Designing a nanobody against a TfoX N-terminal domain

A phenylalanine in a loop of the target sits among several side chains of the starting nanobody. It belongs to a TfoX N-terminal domain-containing protein from Limisphaerales, and around it lie other hydrophobic residues and scattered charges. All structures and outcomes here come from computation, not experiment.

Target sequence: MADGSFSQFVREQLDGLPGIAFRRMFGGEGLYLGETFFGILHRGRLYFKTDAASRPDYEAAGMGPFQPNARQCLPAYREVPAAVLEDAAQLSTWAMRAAQCHPQSKAKRSARRRPRR

Starting nanobody: QVQLQESGGGLVQPGGSLRLSCAASGTDIEEYITGWYRQAPGKERELVASILNPDMIEYAESVEGRFTISRDNVKNTLYLQMNSLKPEDTAMYYCRDFDYNSWGQGTQVTVSS

Computed backbone of the complex, before any changes:
């Protein structure tokens, strides 16, 4: 748990979600509703799973993909905007939507710069 | 459509070794979070190991130092090398794709004298 105060903040914001769980993952935490994985807490940032329907909302807020290192990009996971993060009801709504997403991993070569395919 | 198929389970003596395989189709596992879970009778499924890349691997505390997760991106296959097996490791072992939340059908590992 590298960022304890941010992790605690996120836990408090999502406390009202039935079945919410945080489990150790890659030096951060994975977020679950029951057994359904939907998000990643990593290096002081929160990322939610997206699909084609939900991803535009993240992009409109200027949120980039989860990039765990210089060579990898998981574009299906997008950083949660600060305005959403700070509003517990909205954060919970976005979390439940993320838990229903089924992203296809067609992405890509470049992390945040998508090359033409 | 992601499909996952486990193999390699069986009966083994305490202290023995097994290698589990999970063949994936419908996706390229190279860029995804994948992992192994297990479920003993009467218990909830628990995470055993997960991997995003060779530098980002997580193990359950109960198996750390004994089990090794890895994958072969050419064969699109996830592996779990299980050494120093104990009776407590007896369970149905499942492969999981975290992106799609897909599960395999499971392969039984039984450790008994």
């Amino acid at each position: 748990m590298a960022d304890g105060s941010f992790s605690q903040f996120v836990r408090e914001q999502l406390d009202g979600l039935p079945g919410i769980a945080f489990r150790r993952m890659f030096g951060g935490e994975g977020l679950y509703l029951g057994e359904t994985f939907f998000g990643i807490l990593h290096r002081g940032r929160l990322y939610f799973k997206t699909d084609a329907a939900s991803r535009p909302d993240y992009e409109a807020a200027g949120m980039g993909p989860f990039q765990p290192n210089a060579r990898q990009c998981l574009p299906a996971y997008r950083e949660v905007p600060a305005a959403v993060l700070e509003d517990a009801a909205q954060l919970s709504t976005w979390a439940m939507r993320a838990a229903q997403c089924h992203p296809q991993s067609k992405a890509k070569r470049s992390a945040r710069r998508r090359p033409r395919r | 459509q992601v499909q996952l198929q486990e193999s390699g389970g069986g009966l083994v003596q305490p202290g023995g070794s097994l290698r589990l395989s999970c063949a994936a189709s419908g996706t390229d596992i190279e860029e995804y979070i994948t992992g192994w879970y297990r479920q003993a009778p009467g218990k909830e499924r628990e995470l055993v190991a997960s991997i995003l890349n060779p530098d980002m691997i997580e193990y359950a505390e109960s198996v750390e130092g004994r089990f090794t997760i890895s994958r072969d991106n050419v064969k699109n296959t996830l592996y779990l090398q299980m050494n120093s097996l104990k009776p407590e490791d007896t369970a149905m072992y499942y492969c999981r794709d975290f992106d799609y939340n897909s599960w395999g059908q499971g392969t039984q590992v039984t450790v008994s004298s």

Numbering is sequential along each chain, without an antibody scheme. That phenylalanine is the target's F26. Mutations are always in the binder, and each variant is made from, and compared with, the best design so far.

Q: Is the D99L variant predicted to bind more tightly than the starting design?

A: Yes, more tightly, and D99L is kept. In CDR3, the aspartate hydrogen-bonds to the target's Y77. Leucine gives up that bond but keeps the backbone bond to target K49 and rests against K49, Y77 and P103. Rings and a lysine's carbon chain probably suit a nonpolar neighbor.

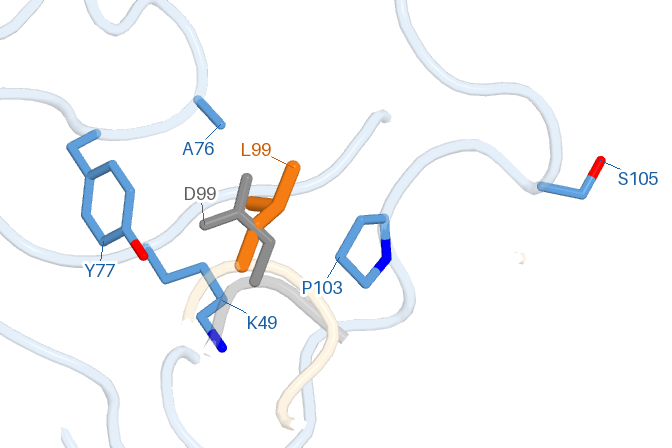
D99L near target K49, Y77 and P103, with the old side chain gray, the new one orange and target residues blue. Each close-up shows one of several predicted models, with close polar atoms joined by dashes; the description keeps to bonds found in a majority of the models.

Q: Evaluate L99P: is it predicted to be better, worse or equivalent?

A: A far worse binder, with no reliable pose. Proline lacks an amide hydrogen and constrains the backbone, which may disrupt this CDR3 residue's bond to target K49.

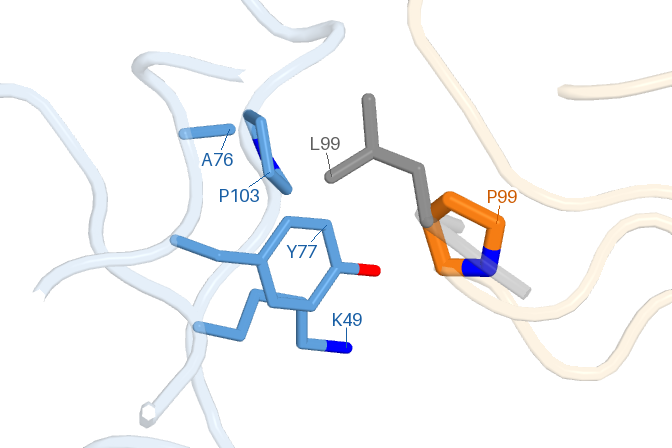
L99P with target K49, Y77 and P103.

Q: What is the predicted impact of D28E on binding strength?

A: It is essentially unaffected, and D28 stays. This CDR1 aspartate only grazes target R109, and glutamate finds no lasting partner. Keeping the charge at the interface's edge apparently changes little.

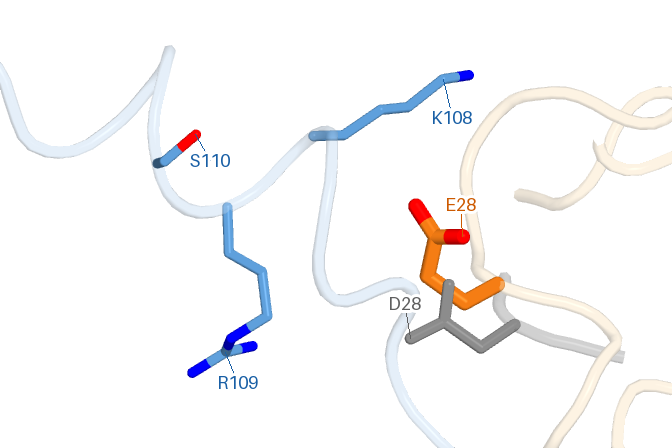
D28E with target K108, R109 and S110.

Q: Going by the prediction, would I regret ordering D28I+F98L?

A: Probably; binding gets far worse. In CDR1, I28 reaches target A107. In CDR3, leucine keeps target F37 but loses the phenylalanine's contacts with target M25 and Y32. The smaller side chain may underfill this patch, though neither mutation is tested alone.

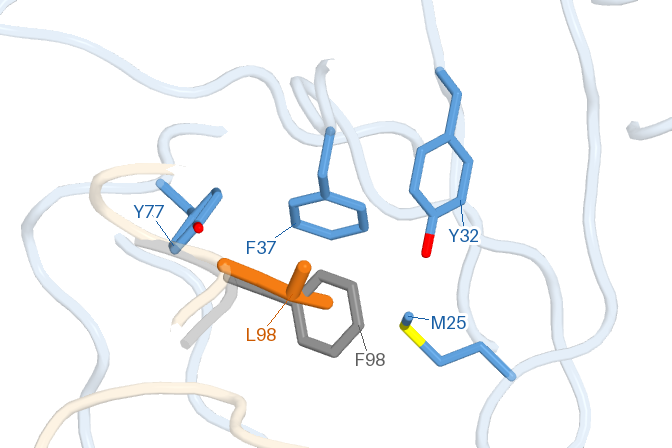
F98L with target M25, Y32 and F37.

Q: Is E58K predicted to be deleterious to binding?

A: Yes, severely, and no dependable pose emerges. In CDR2, E58 lies along target R24, M25 and F26 and forms a salt bridge with R24. Lysine probably turns that attraction into repulsion.

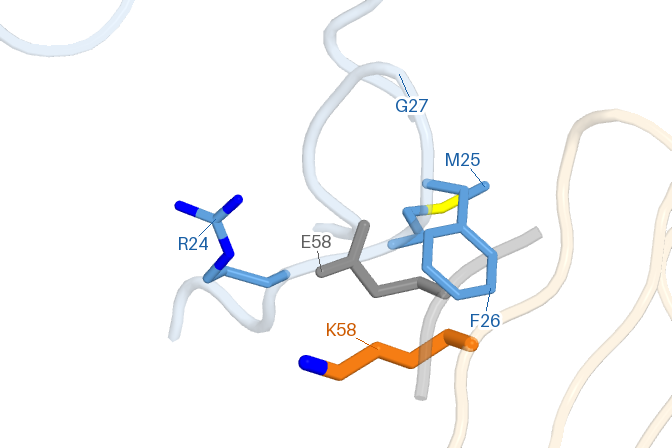
E58K with target R24, M25 and F26.

Q: Does the Y32S variant bind more tightly in the model than the best design so far?

A: Yes, it does, and Y32S joins D99L. The binder's CDR1 tyrosine has no stable target contact, and serine merely brushes target L74. Elsewhere, binder Q1 and G26 gain backbone bonds with target S105 and K106, and binder E31 meets target P75. Removing the ring may let the loop settle closer.

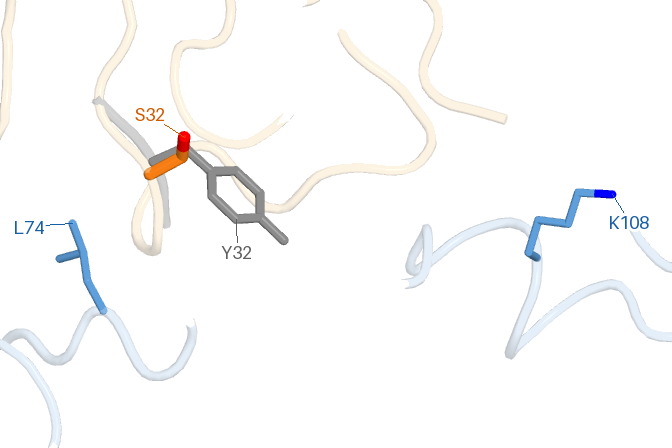
Binder Y32S with target L74 and K108.

Q: How does R96F come out in prediction: better, worse or equivalent?

A: A far worse binder. This CDR3 arginine hydrogen-bonds to the backbone of target E35. Phenylalanine cannot donate such a bond and makes no consistent contact, so a polar anchor seems to be lost.

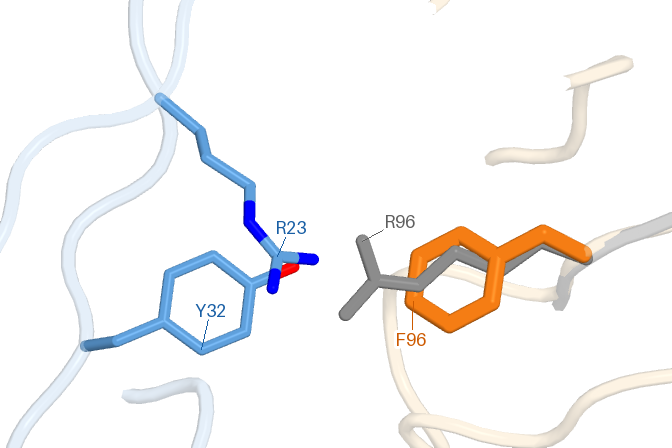
R96F with target R23 and Y32, the old binder laid onto the new pose.

Q: What does L52I+F98S do to computed binding strength?

A: It decreases. In CDR2, L52 nestles among target F26, F66, P68, Q72 and L74, while isoleucine packs only with F26 and P68. In CDR3, serine loses target M25. Both mutations thin the hydrophobic packing, and either could be responsible.

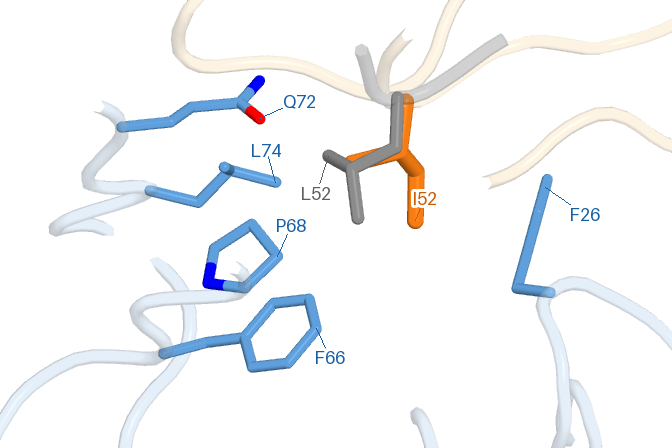
L52I with target F26, F66, P68, Q72 and L74.

Q: Is I33L an order I'd regret, judging by predicted binding?

A: Probably; binding gets worse. This CDR1 isoleucine touches target M25, F26, F37 and I40. Leucine trades M25 for L74 and Y77, while the bonds from binder G26 to target K106 and from binder E58 to target F26 disappear. Different branching may shift the fit, even though more neighbors are touched.

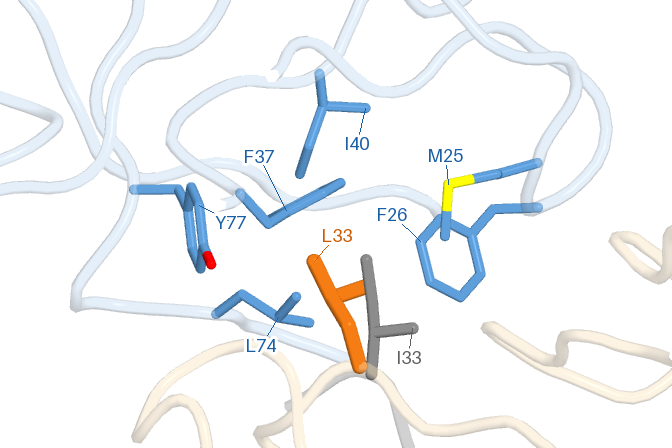
I33L with target M25, F26, F37, I40, L74 and Y77.

Q: Is N53M expected to harm binding?

A: Yes, greatly. In CDR2, asparagine hydrogen-bonds to target Q72. Methionine only leans on P68 and Q72, and neighboring binder L52 loses its packing with both. The longer side chain may displace L52 as well as giving up the bond.

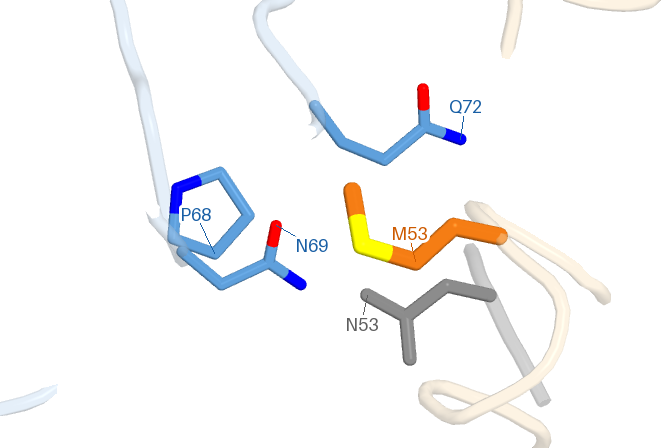
N53M with target P68, N69 and Q72.

Q: Is L52M+M56Y modelled as binding more tightly than the best design so far?

A: No; binding is far weaker, without a trustworthy pose. Both residues are in CDR2, where L52 meets the target's hydrophobic cluster and M56 lies against target F26, H42 and P68. This variant cannot separate their effects.

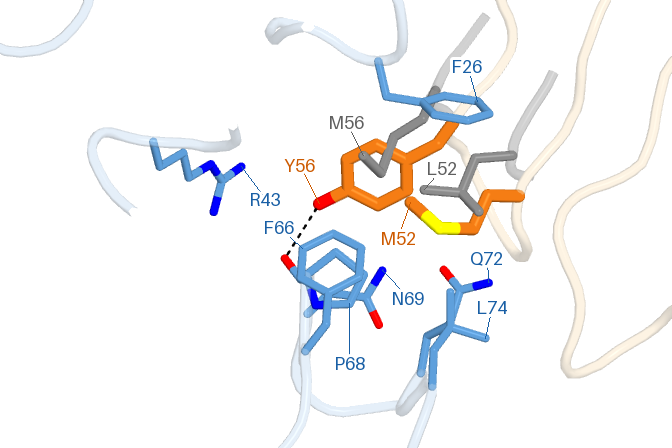
L52M+M56Y with target F26, R43, F66, P68 and L74.

Q: Evaluate M56Y alone: a better, worse or equivalent predicted binder?

A: Far worse. Tyrosine keeps target H42 and hydrogen-bonds to R43, but loses F26 and P68. The bulky ring may fit poorly here, and it could by itself account for the previous result.

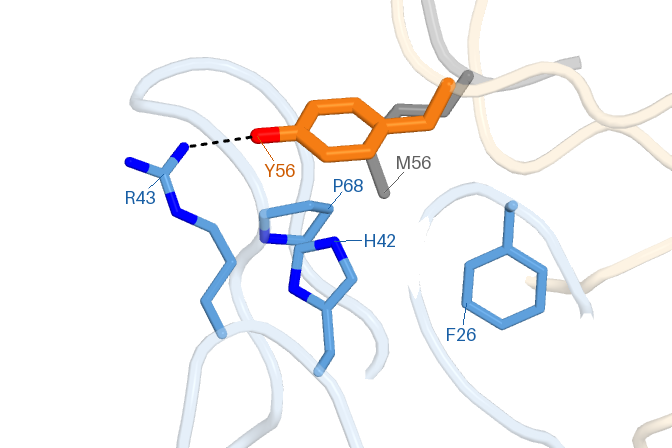
M56Y with target F26, H42, R43 and P68.

Q: Identify the predicted impact of E30S+M56K on binding strength.

A: It decreases sharply, and the pose is uncertain. In CDR1, E30 has a backbone bond to target Q72, which serine could in principle keep. Lysine at 56 would bring positive charge near target R43, a plausible cause, although the loss of E30's charge may matter too.

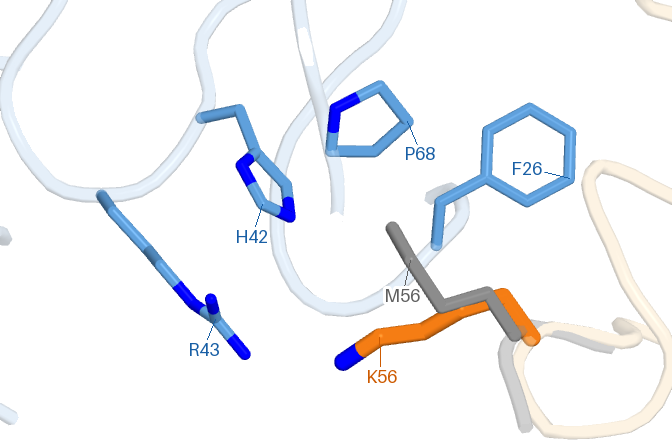
M56K with target F26, H42, R43 and P68.

Q: Would the model have me regret ordering G26F+L99I?

A: Probably; predicted binding gets far worse. The pose shifts, though the binder's new CDR1 phenylalanine keeps the backbone bond to target K106. In CDR3, isoleucine retains only packing with target Y77, losing K49, A76, P103 and the backbone bonds. Branching close to the backbone may be awkward here, but G26F could also drive the shift.

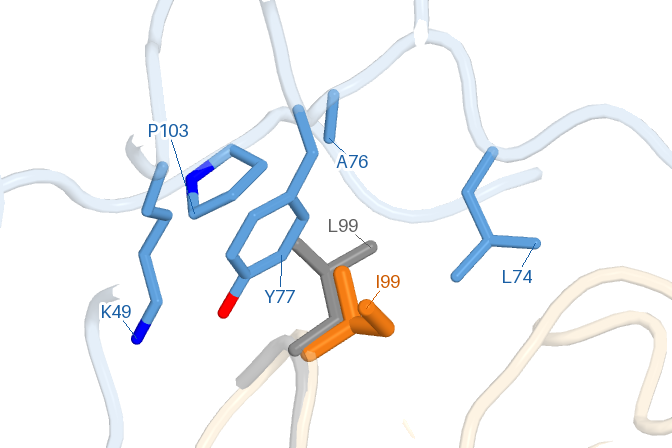
L99I with target K49, A76, Y77 and P103.

Q: Is S50H+F98P deleterious to computed binding?

A: Yes, deleterious. In CDR2, histidine adds target M25 to serine's contact with F26. In CDR3, proline keeps target F37 and the backbone bond to K49 but loses M25. Every replacement of F98 loses that contact, which hints that the ring matters, but each comes with another mutation.

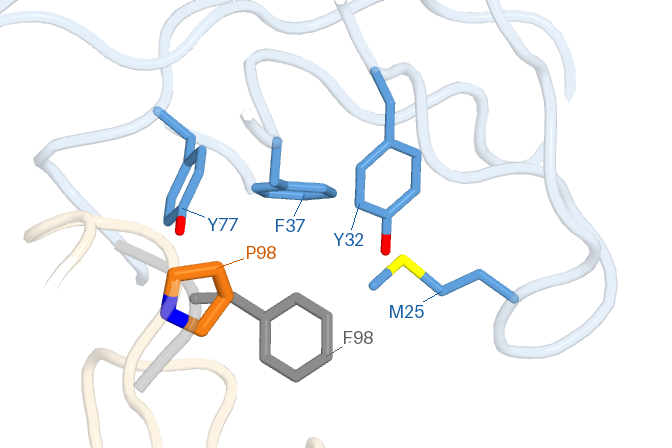
F98P with target M25, Y32 and F37.

Q: Is the M56D+Y100M variant predicted to bind more tightly than the best design so far?

A: Yes, more tightly, and both mutations are kept. In CDR2, aspartate gives up target F26 and P68 but gains a hydrogen bond to H42 and a salt bridge with R43. In CDR3, methionine keeps tyrosine's packing along target P103, Q104 and S105, without the bond to Q104's backbone. Tyrosine at 56 loses the same packing, so a compact, complementary charge may make the difference, though neither mutation is isolated.

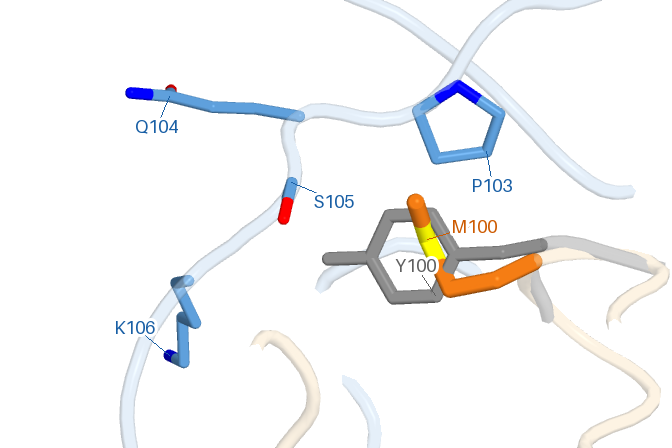
Y100M with target P103, Q104 and S105.

The best design overall carries Y32S+M56D+D99L+Y100M. It has a confidently modelled interface and is predicted to bind far better than the start.

Final nanobody: QVQLQESGGGLVQPGGSLRLSCAASGTDIEESITGWYRQAPGKERELVASILNPDDIEYAESVEGRFTISRDNVKNTLYLQMNSLKPEDTAMYYCRDFLMNSWGQGTQVTVSS

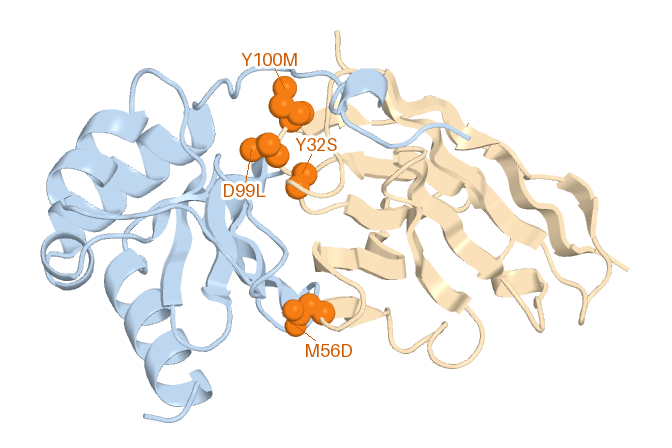
The final complex, with the target pale blue, the binder pale orange and side chains that differ from the start as orange spheres.

So what does this target want? The predictions favor a closely fitted hydrophobic center: binder I33 and L52 around target F26, probably F98 against target M25 and F37, and L99 beside target K49, Y77 and P103. They favor polar anchors around it, with binder E58 paired to target R24, N53 bonded to target Q72, and R96 bonded to the backbone of target E35. A small serine suits binder position 32. Aspartate at 56, facing target H42 and R43, is favored together with methionine at 100.

The predictions argue against positive charge facing target R24 and perhaps R43, tyrosine at binder 56, proline at 99, and nonpolar replacements for N53 or R96. Even exchanging isoleucine and leucine deserves caution, because shape appears to matter here as much as hydrophobicity.